# Mutating an antibody Fv against a bacterial nucleotidyltransferase-domain protein

A lone cysteine, set in a strand beside an arginine-bearing helix, marked the site on the target, a bacterial polymerase beta nucleotidyltransferase domain-containing protein. No binding experiments stand behind the structures and outcomes described here; all are predictions.

Target: MPFGLSETTVRTIHTIFQQHPAIDQVIIYGSRAKGNYKQGSDIDLTLIGDALTHDDLLQIMHEINESSIPYLVDLSIFHDISDPAVREHIQRRGCVFYQKIT

Starting Fv: VH: EVTLKESGPALVKPTQTLTLTCTFSGFSLSPSSVQIGWIRQPPGKALEWLANILSKDFEVYNPSLKNRLTISKDTSKNQVVLTMTNMDPVDTATYYCARITQRGFDVWGQGTMVTVSS VL: DIQMTQSPSSLSASVGDRVTITCLASEDISYALAWYQQKPGKAPKLLIYAASSLESGVPSRFSGSGSGTDYTLTISSLQPEDFATYYCQQLELVSFTFGGGTKVEIK

Folding the sequences together gives this model.
């Protein structure tokens, strides 16, 4: 089970991302990427794509919140993250969660 | 078809800064969605990954070289640029750019040989 | 950082032999592994992705297997054109790391 998430959970989230062509890639970080998560830990995700906007983020968050997944998803756009420690962590230990198919 | 081509100087003096350009064409994706990595190979030695650019603000560097490398993307020119400072003869290598997809580096440039000597 | 240890560093084999190359990751990479072939004077070529999936145009004598930290490239019946150096690469982290390479010599 990648990142401690069921195939169903991963597919549900991936299906949402597939509807948003401005997403080039999504990176998972935090405890689930480190492997020190608890069963109920948040899913920390950051969206990669030069064309992503705040409206994209709000729509994607809305779709995730309306889904049936039993987790809180902390979602950001990478180019909007200002904290250098968070950016460095993602660059060093971030794992690919989703990649747009080409 | 999808192509990548490296360009830059064939000869660099020690301490100088190397600038290499990867020009990409034939992609169906918009230039902003194209993801590129740089890899080098000293003569007779193994491949060494240098850097990836996944978006204009998401650069990833080999930690052993991070203080010497800068990667950037100019979508208006379909180019990715790698800069490596303080060149040394041990940096003599063939430098490749390659496209990143979910499969890995699926399309490679032909490579450009860079010699660092006095 | 994930280190990739590739073995052997070189091998010699005869045409028709079964060749096995191994790649050991310092952490679980969850099948996020690619294999490349590089012939002298040429850029590397992607052979296998996602540990076991053949890239288009790659002969069926090549196969990949493994899980967790341990992965294997197999050439079922070595051909003269398979003289090359083979590299594994992890793609689990966004910082891609290559193995040290395995030089396969035909003889």
């Amino acid at each position: 089970m990648p990142f401690g998430l069921s195939e169903t959970t991963v597919r549900t989230i991936h299906t949402i991302f597939q509807q948003h062509p401005a997403i080039d890639q999504v990176i998972i970080y935090g405890s689930r990427a480190k492997g020190n998560y608890k069963q109920g830990s948040d899913i920390d995700l950051t969206l990669i794509g030069d064309a992503l906007t705040h409206d994209d983020l709000l729509q994607i968050m809305h779709e995730i919140n309306e889904s049936s997944i039993p987790y809180l998803v902390d979602l950001s756009i990478f180019h909007d993250i200002s904290d250098p420690a968070v950016r460095e962590h993602i660059q060093r230990r971030g794992c690919v969660f989703y990649q747009k198919i080409t | 078809e999808v192509t990548l081509k490296e360009s830059g100087p064939a000869l660099v003096k020690p301490t100088q800064t190397l600038t290499l350009t990867c020009t990409f064409s034939g992609f169906s994706l918009s230039p902003s969605s194209v993801q590129i990595g740089w890899i080098r190979q000293p003569p007779g030695k193994a491949l060494e990954w240098l850097a990836n650019i996944l978006s204009k603000d998401f650069e990833v560097y080999n930690p052993s070289l991070k203080n010497r490398l800068t990667i950037s993307k100019d979508t208006s020119k379909n180019q990715v640029v790698l800069t490596m400072t303080n060149m040394d003869p041990v940096d003599t290598a063939t430098y490749y750019c390659a496209r990143i997809t979910q499969r890995g580096f699926d399309v490679w440039g032909q490579g450009t040989m860079v010699t660092v000597s006095s | 950082d994930i280190q990739m240890t590739q073995s052997p560093s070189s091998l010699s084999a005869s045409v028709g032999d079964r060749v096995t190359i191994t790649c050991l990751a310092s952490e679980d990479i969850s099948y996020a592994l690619a294999w490349y072939q590089q012939k002298p004077g040429k850029a590397p070529k992607l052979l296998i992705y996602a540990a076991s999936s053949l890239e288009s145009g790659v002969p069926s004598r090549f196969s990949g297997s493994g899980s967790g930290t341990d992965y294997t490239l197999t050439i079922s019946s070595l051909q003269p054109e398979d003289f090359a150096t083979y590299y594994c690469q992890q793609l689990e982290l966004v910082s891609f790391t290559f193995g040290g390479g395995t030089k396969v010599e035909i003889k």

Residues are numbered sequentially along each chain. Initially, heavy-chain F58 lay against target I27, I48, F78, I90 and Q91. Light-chain E92 touched the cysteine, target C95, and light-chain E27 formed a salt bridge with target R93. Each candidate was built from, and compared with, the best design so far.

## Heavy-chain Q35T/F105L

The Q35T/F105L mutant looked like an improvement in predicted binding. In CDR-H1, the shorter threonine gave up glutamine's hydrogen bond to target Q99 and only grazed target Q25. Position 105 in CDR-H3 made no lasting target contact with either side chain. The contacts did not explain the gain, but both mutations were carried forward.

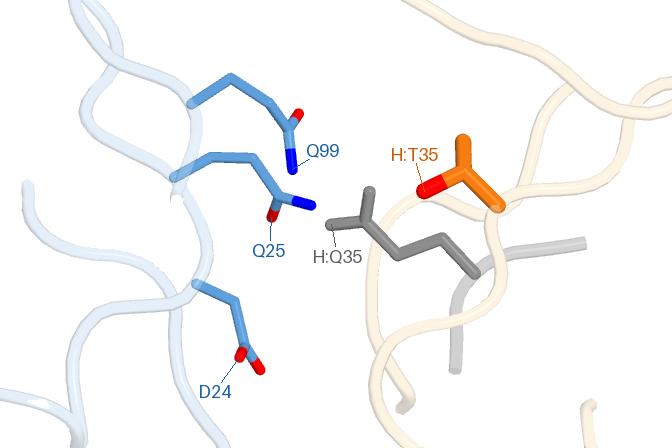
Heavy-chain Q35T near target D24, Q25 and Q99, with the old side chain gray, the new one orange and target residues blue. In every panel, a dashed line is a polar contact in that particular model; only those that persist from model to model count as bonds in the text.

## Heavy-chain S55Y / light-chain V94M

S55Y/V94M left the Fv a much weaker predicted binder and was discarded. S55 in CDR-H2 had brushed target I48 and D50, while V94 in CDR-L3 had rested on target Q91 and G94, bonding backbone to backbone with the latter. The candidate could not be placed reliably, so crowding by either larger side chain remained a guess.

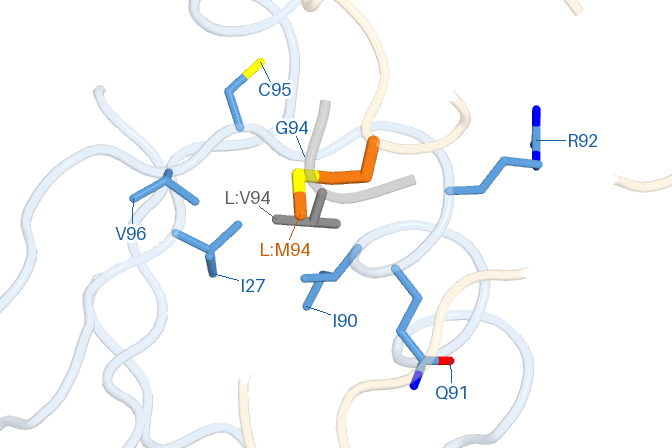
Light-chain V94M with target I27, I90, Q91, R92, G94, C95 and V96.

## Light-chain E55Q/S95E

Applied to this binder, E55Q/S95E was predicted to be neutral and was not kept. Position 55 in CDR-L2 never engaged the target steadily. In CDR-L3, E95 turned serine's faint contact into packing and a salt bridge with target R92, and heavy-chain K66 paired with target E88. Surface salt bridges often barely repay the cost of shedding water, which may have applied here.

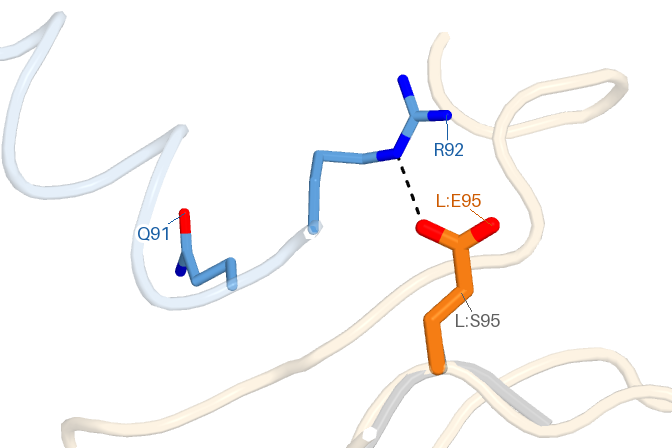
Light-chain S95E beside target Q91 and R92.

## Heavy-chain L29R / light-chain E92L

Checked in silico, L29R/E92L looked like a wash and was set aside. Arginine in CDR-H1 still lay against target T102, and leucine in CDR-L3 against target C95. Elsewhere, heavy-chain S33 lost its hydrogen bond to target D24.

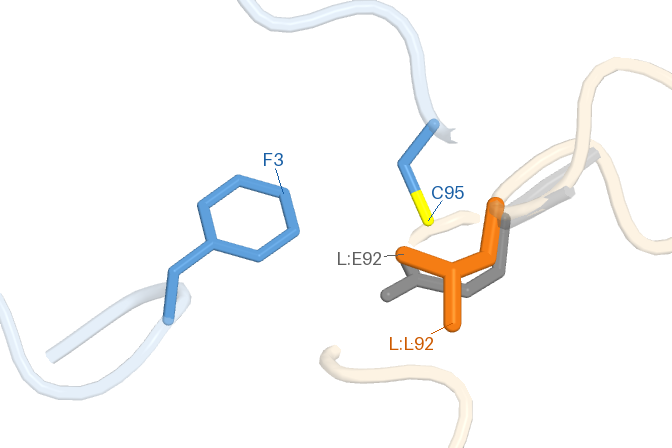
Light-chain E92L beside target F3 and C95.

## Heavy-chain S55T / light-chain L93V

Honestly, the S55T/L93V mutant looked no different in predicted binding, and it was not retained. Threonine, with its extra methyl, sat more snugly on target I48 and D50, while valine preserved the CDR-L3 contact with target R93. Neighbors gained some packing, but heavy-chain F58 lost touch with target I90 and Q91, perhaps cancelling the gains.

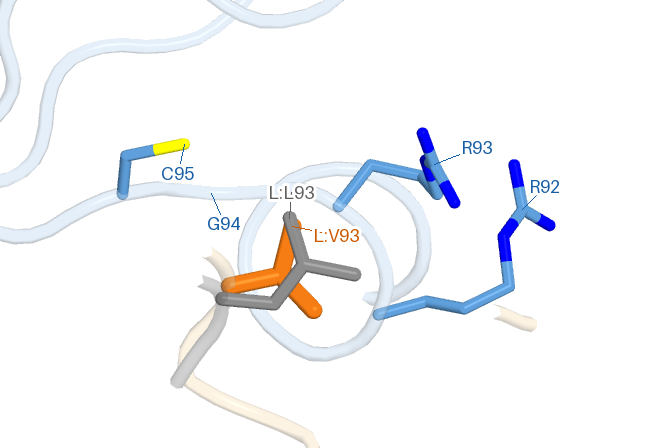
Light-chain L93V with target R92, R93, G94 and C95.

## Heavy-chain D57I/F58V

D57I/F58V left predicted binding far weaker and was rejected. In CDR-H2, isoleucine maintained aspartate's contact with target H79. Valine, however, reached only target I48 and F78, giving up I27, I90 and Q91. Underfilling this largely hydrophobic patch was the likelier cause, though neither mutation was tested alone.

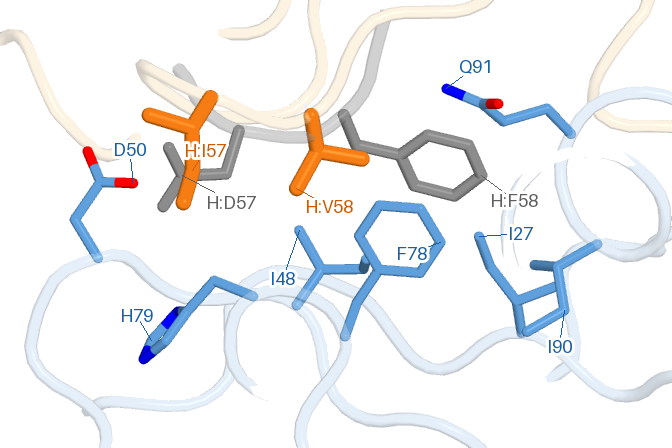
Heavy-chain D57I/F58V among target I27, I48, F78, H79, I90 and Q91.

## Heavy-chain K56H / light-chain E92M

K56H/E92M was predicted to be strongly detrimental and was dropped. In CDR-H2, lysine had leaned on target D50; histidine touched target G49, D50 and H79, hydrogen-bonding to the last two. Methionine reached target F3 as well as C95. More contacts thus did not mean a better design. Removing a positive charge beside target D50 may have hurt, as may the loss of heavy-chain D57's contact with target H79.

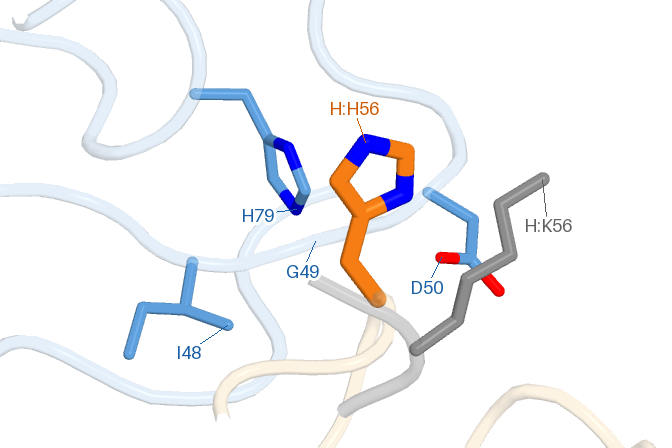
Heavy-chain K56H with target I48, G49, D50 and H79.

## Heavy-chain S55D / light-chain E27D

In silico, S55D/E27D looked like a major downgrade and went no further. The shorter D27 in CDR-L1 preserved the salt bridge to target R93. Heavy-chain D55, however, brought a negative charge close to target D24 and D50, making repulsion a plausible culprit. Heavy-chain S33 also lost its bond to target D24.

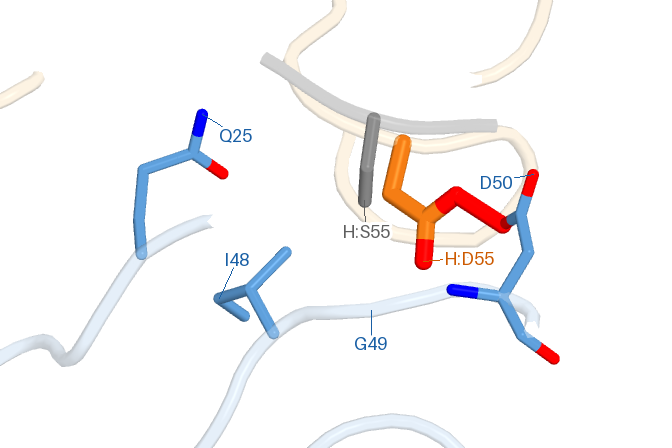
Heavy-chain S55D near target Q25, I48, G49 and D50.

## Heavy-chain D57A / light-chain V94T

The D57A/V94T mutant looked like a step backward in the prediction and was not kept. Alanine lost the packing against target H79. Threonine, similar to valine in shape but polar, exchanged the contacts with target Q91 and G94 for packing on target R92 and a hydrogen bond to its backbone. Either change could have been responsible.

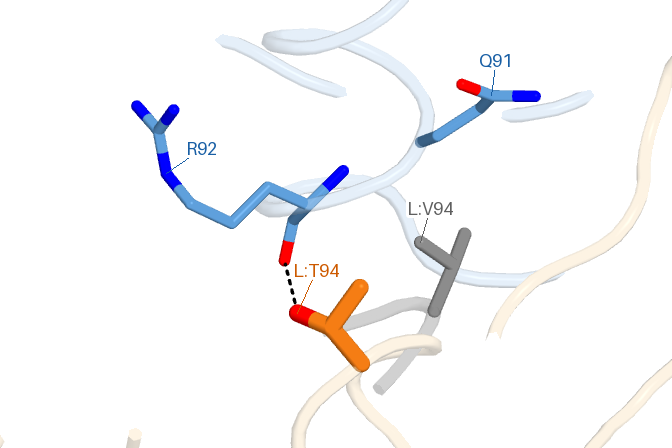
Light-chain V94T near target Q91 and R92, with the old binder laid onto the new pose.

## Heavy-chain K56Y/F58E

K56Y/F58E left the Fv a far weaker predicted binder and was discarded. Lysine had rested on target D50, and phenylalanine on the hydrophobic patch around target I48 and F78. Burying a charged glutamate there would probably be costly, but no trustworthy model of the complex emerged, so the cause stayed uncertain.

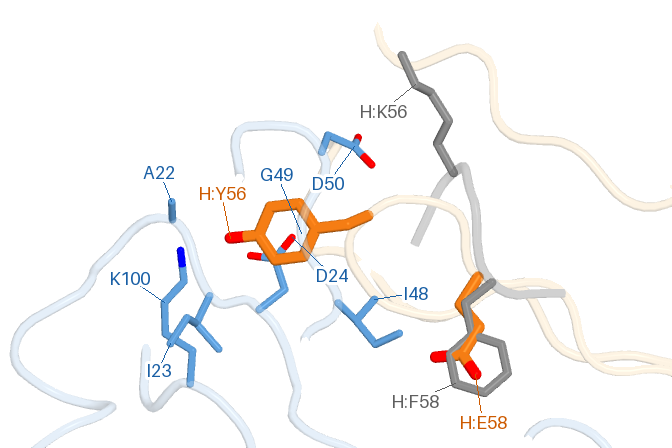
Heavy-chain K56Y/F58E laid onto the earlier design's pose, with target D24, I48, G49 and D50.

## Light-chain E27Y

Applied to this binder, E27Y was predicted to be detrimental, so glutamate stayed. Tyrosine forfeited the salt bridge to target R93 and found no steady partner. As a single mutation, it suggested that this particular charge pair was useful.

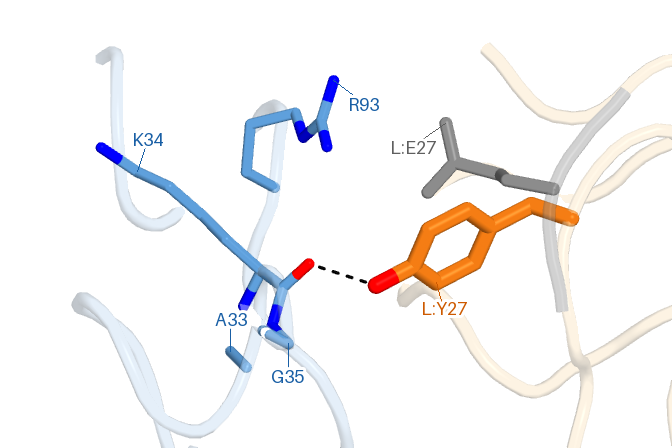
Light-chain E27Y near target A33, K34, G35 and R93.

## Light-chain E92L

Checked in silico, E92L alone looked like an upgrade and was carried forward. Leucine lay against target C95 just as glutamate had, while heavy-chain Q102 lost contact with target Q99. A nonpolar side chain probably suited the cysteine better than a charged one. If so, the accompanying heavy-chain mutations may have masked the benefit in L29R/E92L and K56H/E92M.

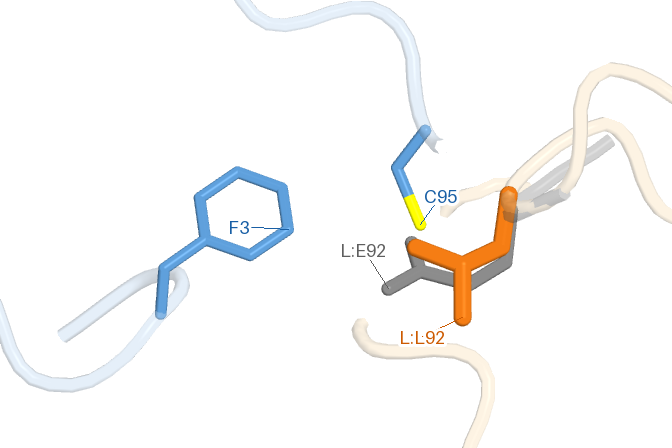
Light-chain E92L next to target F3 and C95.

## Heavy-chain T35A/E59I

The T35A/E59I mutant looked like a wash in predicted binding and was not adopted. T35, which by now hydrogen-bonded to target Q25, gave way to an alanine that merely skimmed target Q25 and Q99. In CDR-H2, isoleucine kept glutamate's bond to target Q91, which ran through the backbone. Heavy-chain K56 and D57 lost packing while L29 and S33 gained some, possibly balancing out.

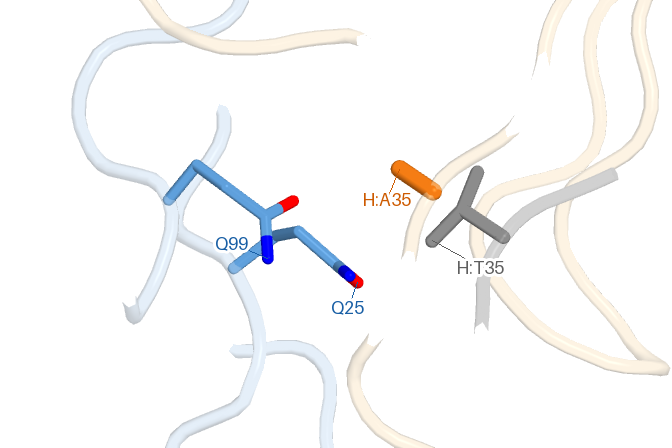
Heavy-chain T35A with target Q25 and Q99.

## Light-chain Y31N

Y31N left the Fv an equally good predicted binder and was not retained. Neither side chain at this CDR-L1 position engaged the target steadily, which probably explained why losing the ring mattered so little.

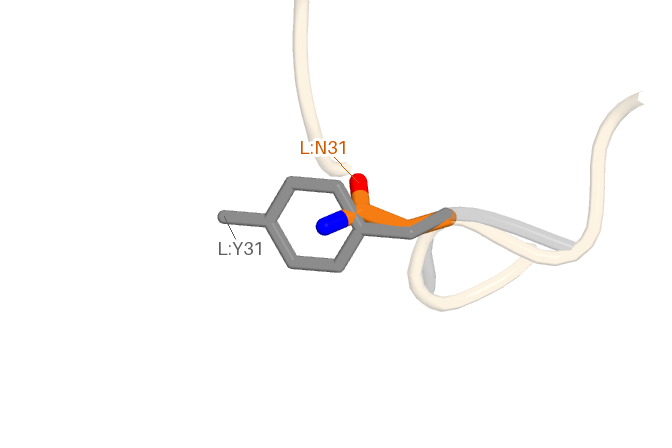
Light-chain Y31N, with no target residue close enough to be drawn.

## Heavy-chain E59D / light-chain L92G

E59D/L92G was predicted to be highly detrimental to binding and was rejected. Aspartate lost the backbone hydrogen bond to target Q91. Glycine, having no side chain, only grazed target G94 and C95, and may also have loosened CDR-L3. Heavy-chain L54 came away from target Q25 as well. The two mutations' effects could not be separated.

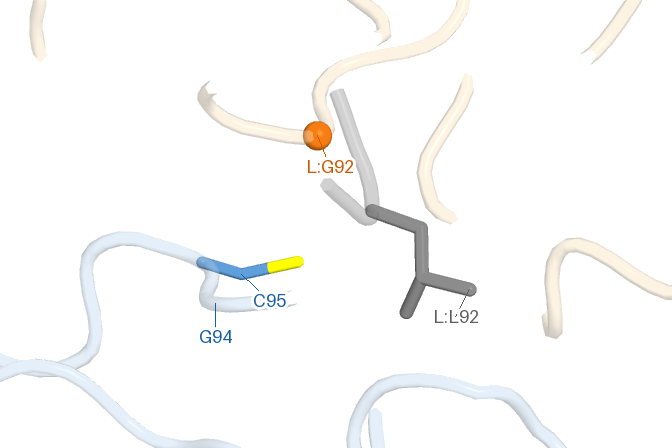
Light-chain L92G near target G94 and C95, with the old binder laid onto the new pose.

## Heavy-chain T35Q/L54F

Checked in silico, T35Q/L54F looked like an upgrade, and both mutations were kept. The restored glutamine traded threonine's hydrogen bond to target Q25 for the original one to target Q99. In CDR-H2, where leucine had leaned on target Q25, F54 made a backbone hydrogen bond to it. Engaging both target glutamines may have helped, though neither mutation was isolated. Heavy-chain D57 also gained a bond to the backbone of target D50, while F58 lost contact with target Q91.

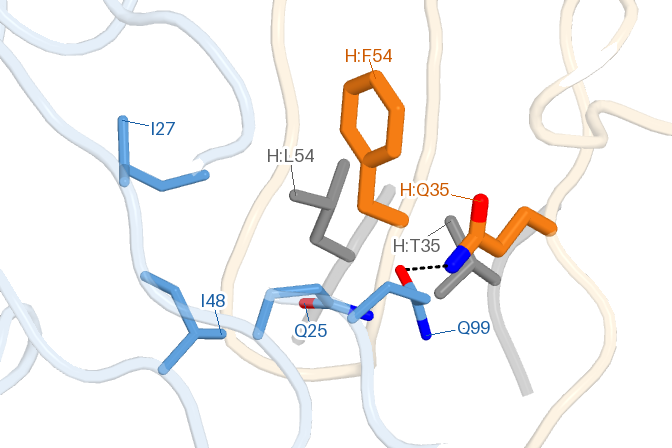
Heavy-chain T35Q/L54F with target Q25, I27, I48 and Q99.

## The final design

The best design overall carried heavy-chain L54F/F105L and light-chain E92L, with heavy-chain Q35 back as it began. It was predicted to bind far better than the starting Fv, and its interface was modelled with confidence.

Final Fv: VH: EVTLKESGPALVKPTQTLTLTCTFSGFSLSPSSVQIGWIRQPPGKALEWLANIFSKDFEVYNPSLKNRLTISKDTSKNQVVLTMTNMDPVDTATYYCARITQRGLDVWGQGTMVTVSS VL: DIQMTQSPSSLSASVGDRVTITCLASEDISYALAWYQQKPGKAPKLLIYAASSLESGVPSRFSGSGSGTDYTLTISSLQPEDFATYYCQQLLLVSFTFGGGTKVEIK

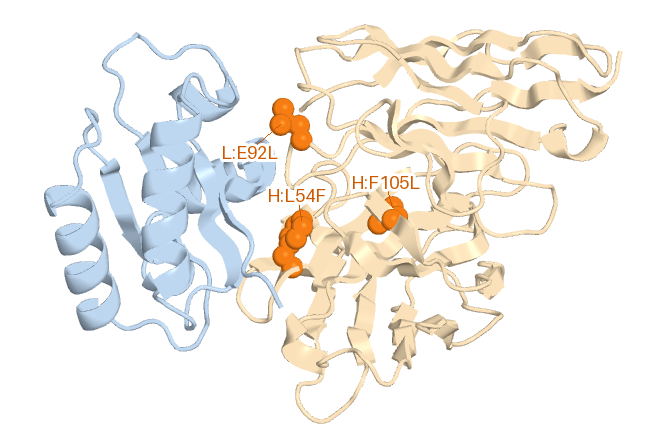
The whole final complex, with the target pale blue, the binder pale orange and side chains that differ from the start as orange spheres.

## What this target wants from a binder

On the heavy chain, the predictions favored a large hydrophobic side chain, F58, on target I27, I48, F78 and I90. Beside it, they favored a positive K56 against target D50, D57 bonding to target D50 and H79, and a small, uncharged residue at position 55. Hydrogen bonds from Q35, F54 and E59 to target Q99, Q25 and Q91, respectively, completed this side, although position 35 tolerated other side chains.

On the light chain, they favored leucine at position 92 against target C95, an acid at 27 facing target R93, an aliphatic residue at 93, and V94 pairing its backbone with target G94.

Losing the salt bridge to target R93 was disfavored. So, on evidence from paired mutations only, were a smaller or charged residue at heavy-chain 58, an acid or bulky ring at heavy-chain 55, loss of the charge at heavy-chain 56, glycine at light-chain 92, and methionine or threonine at light-chain 94.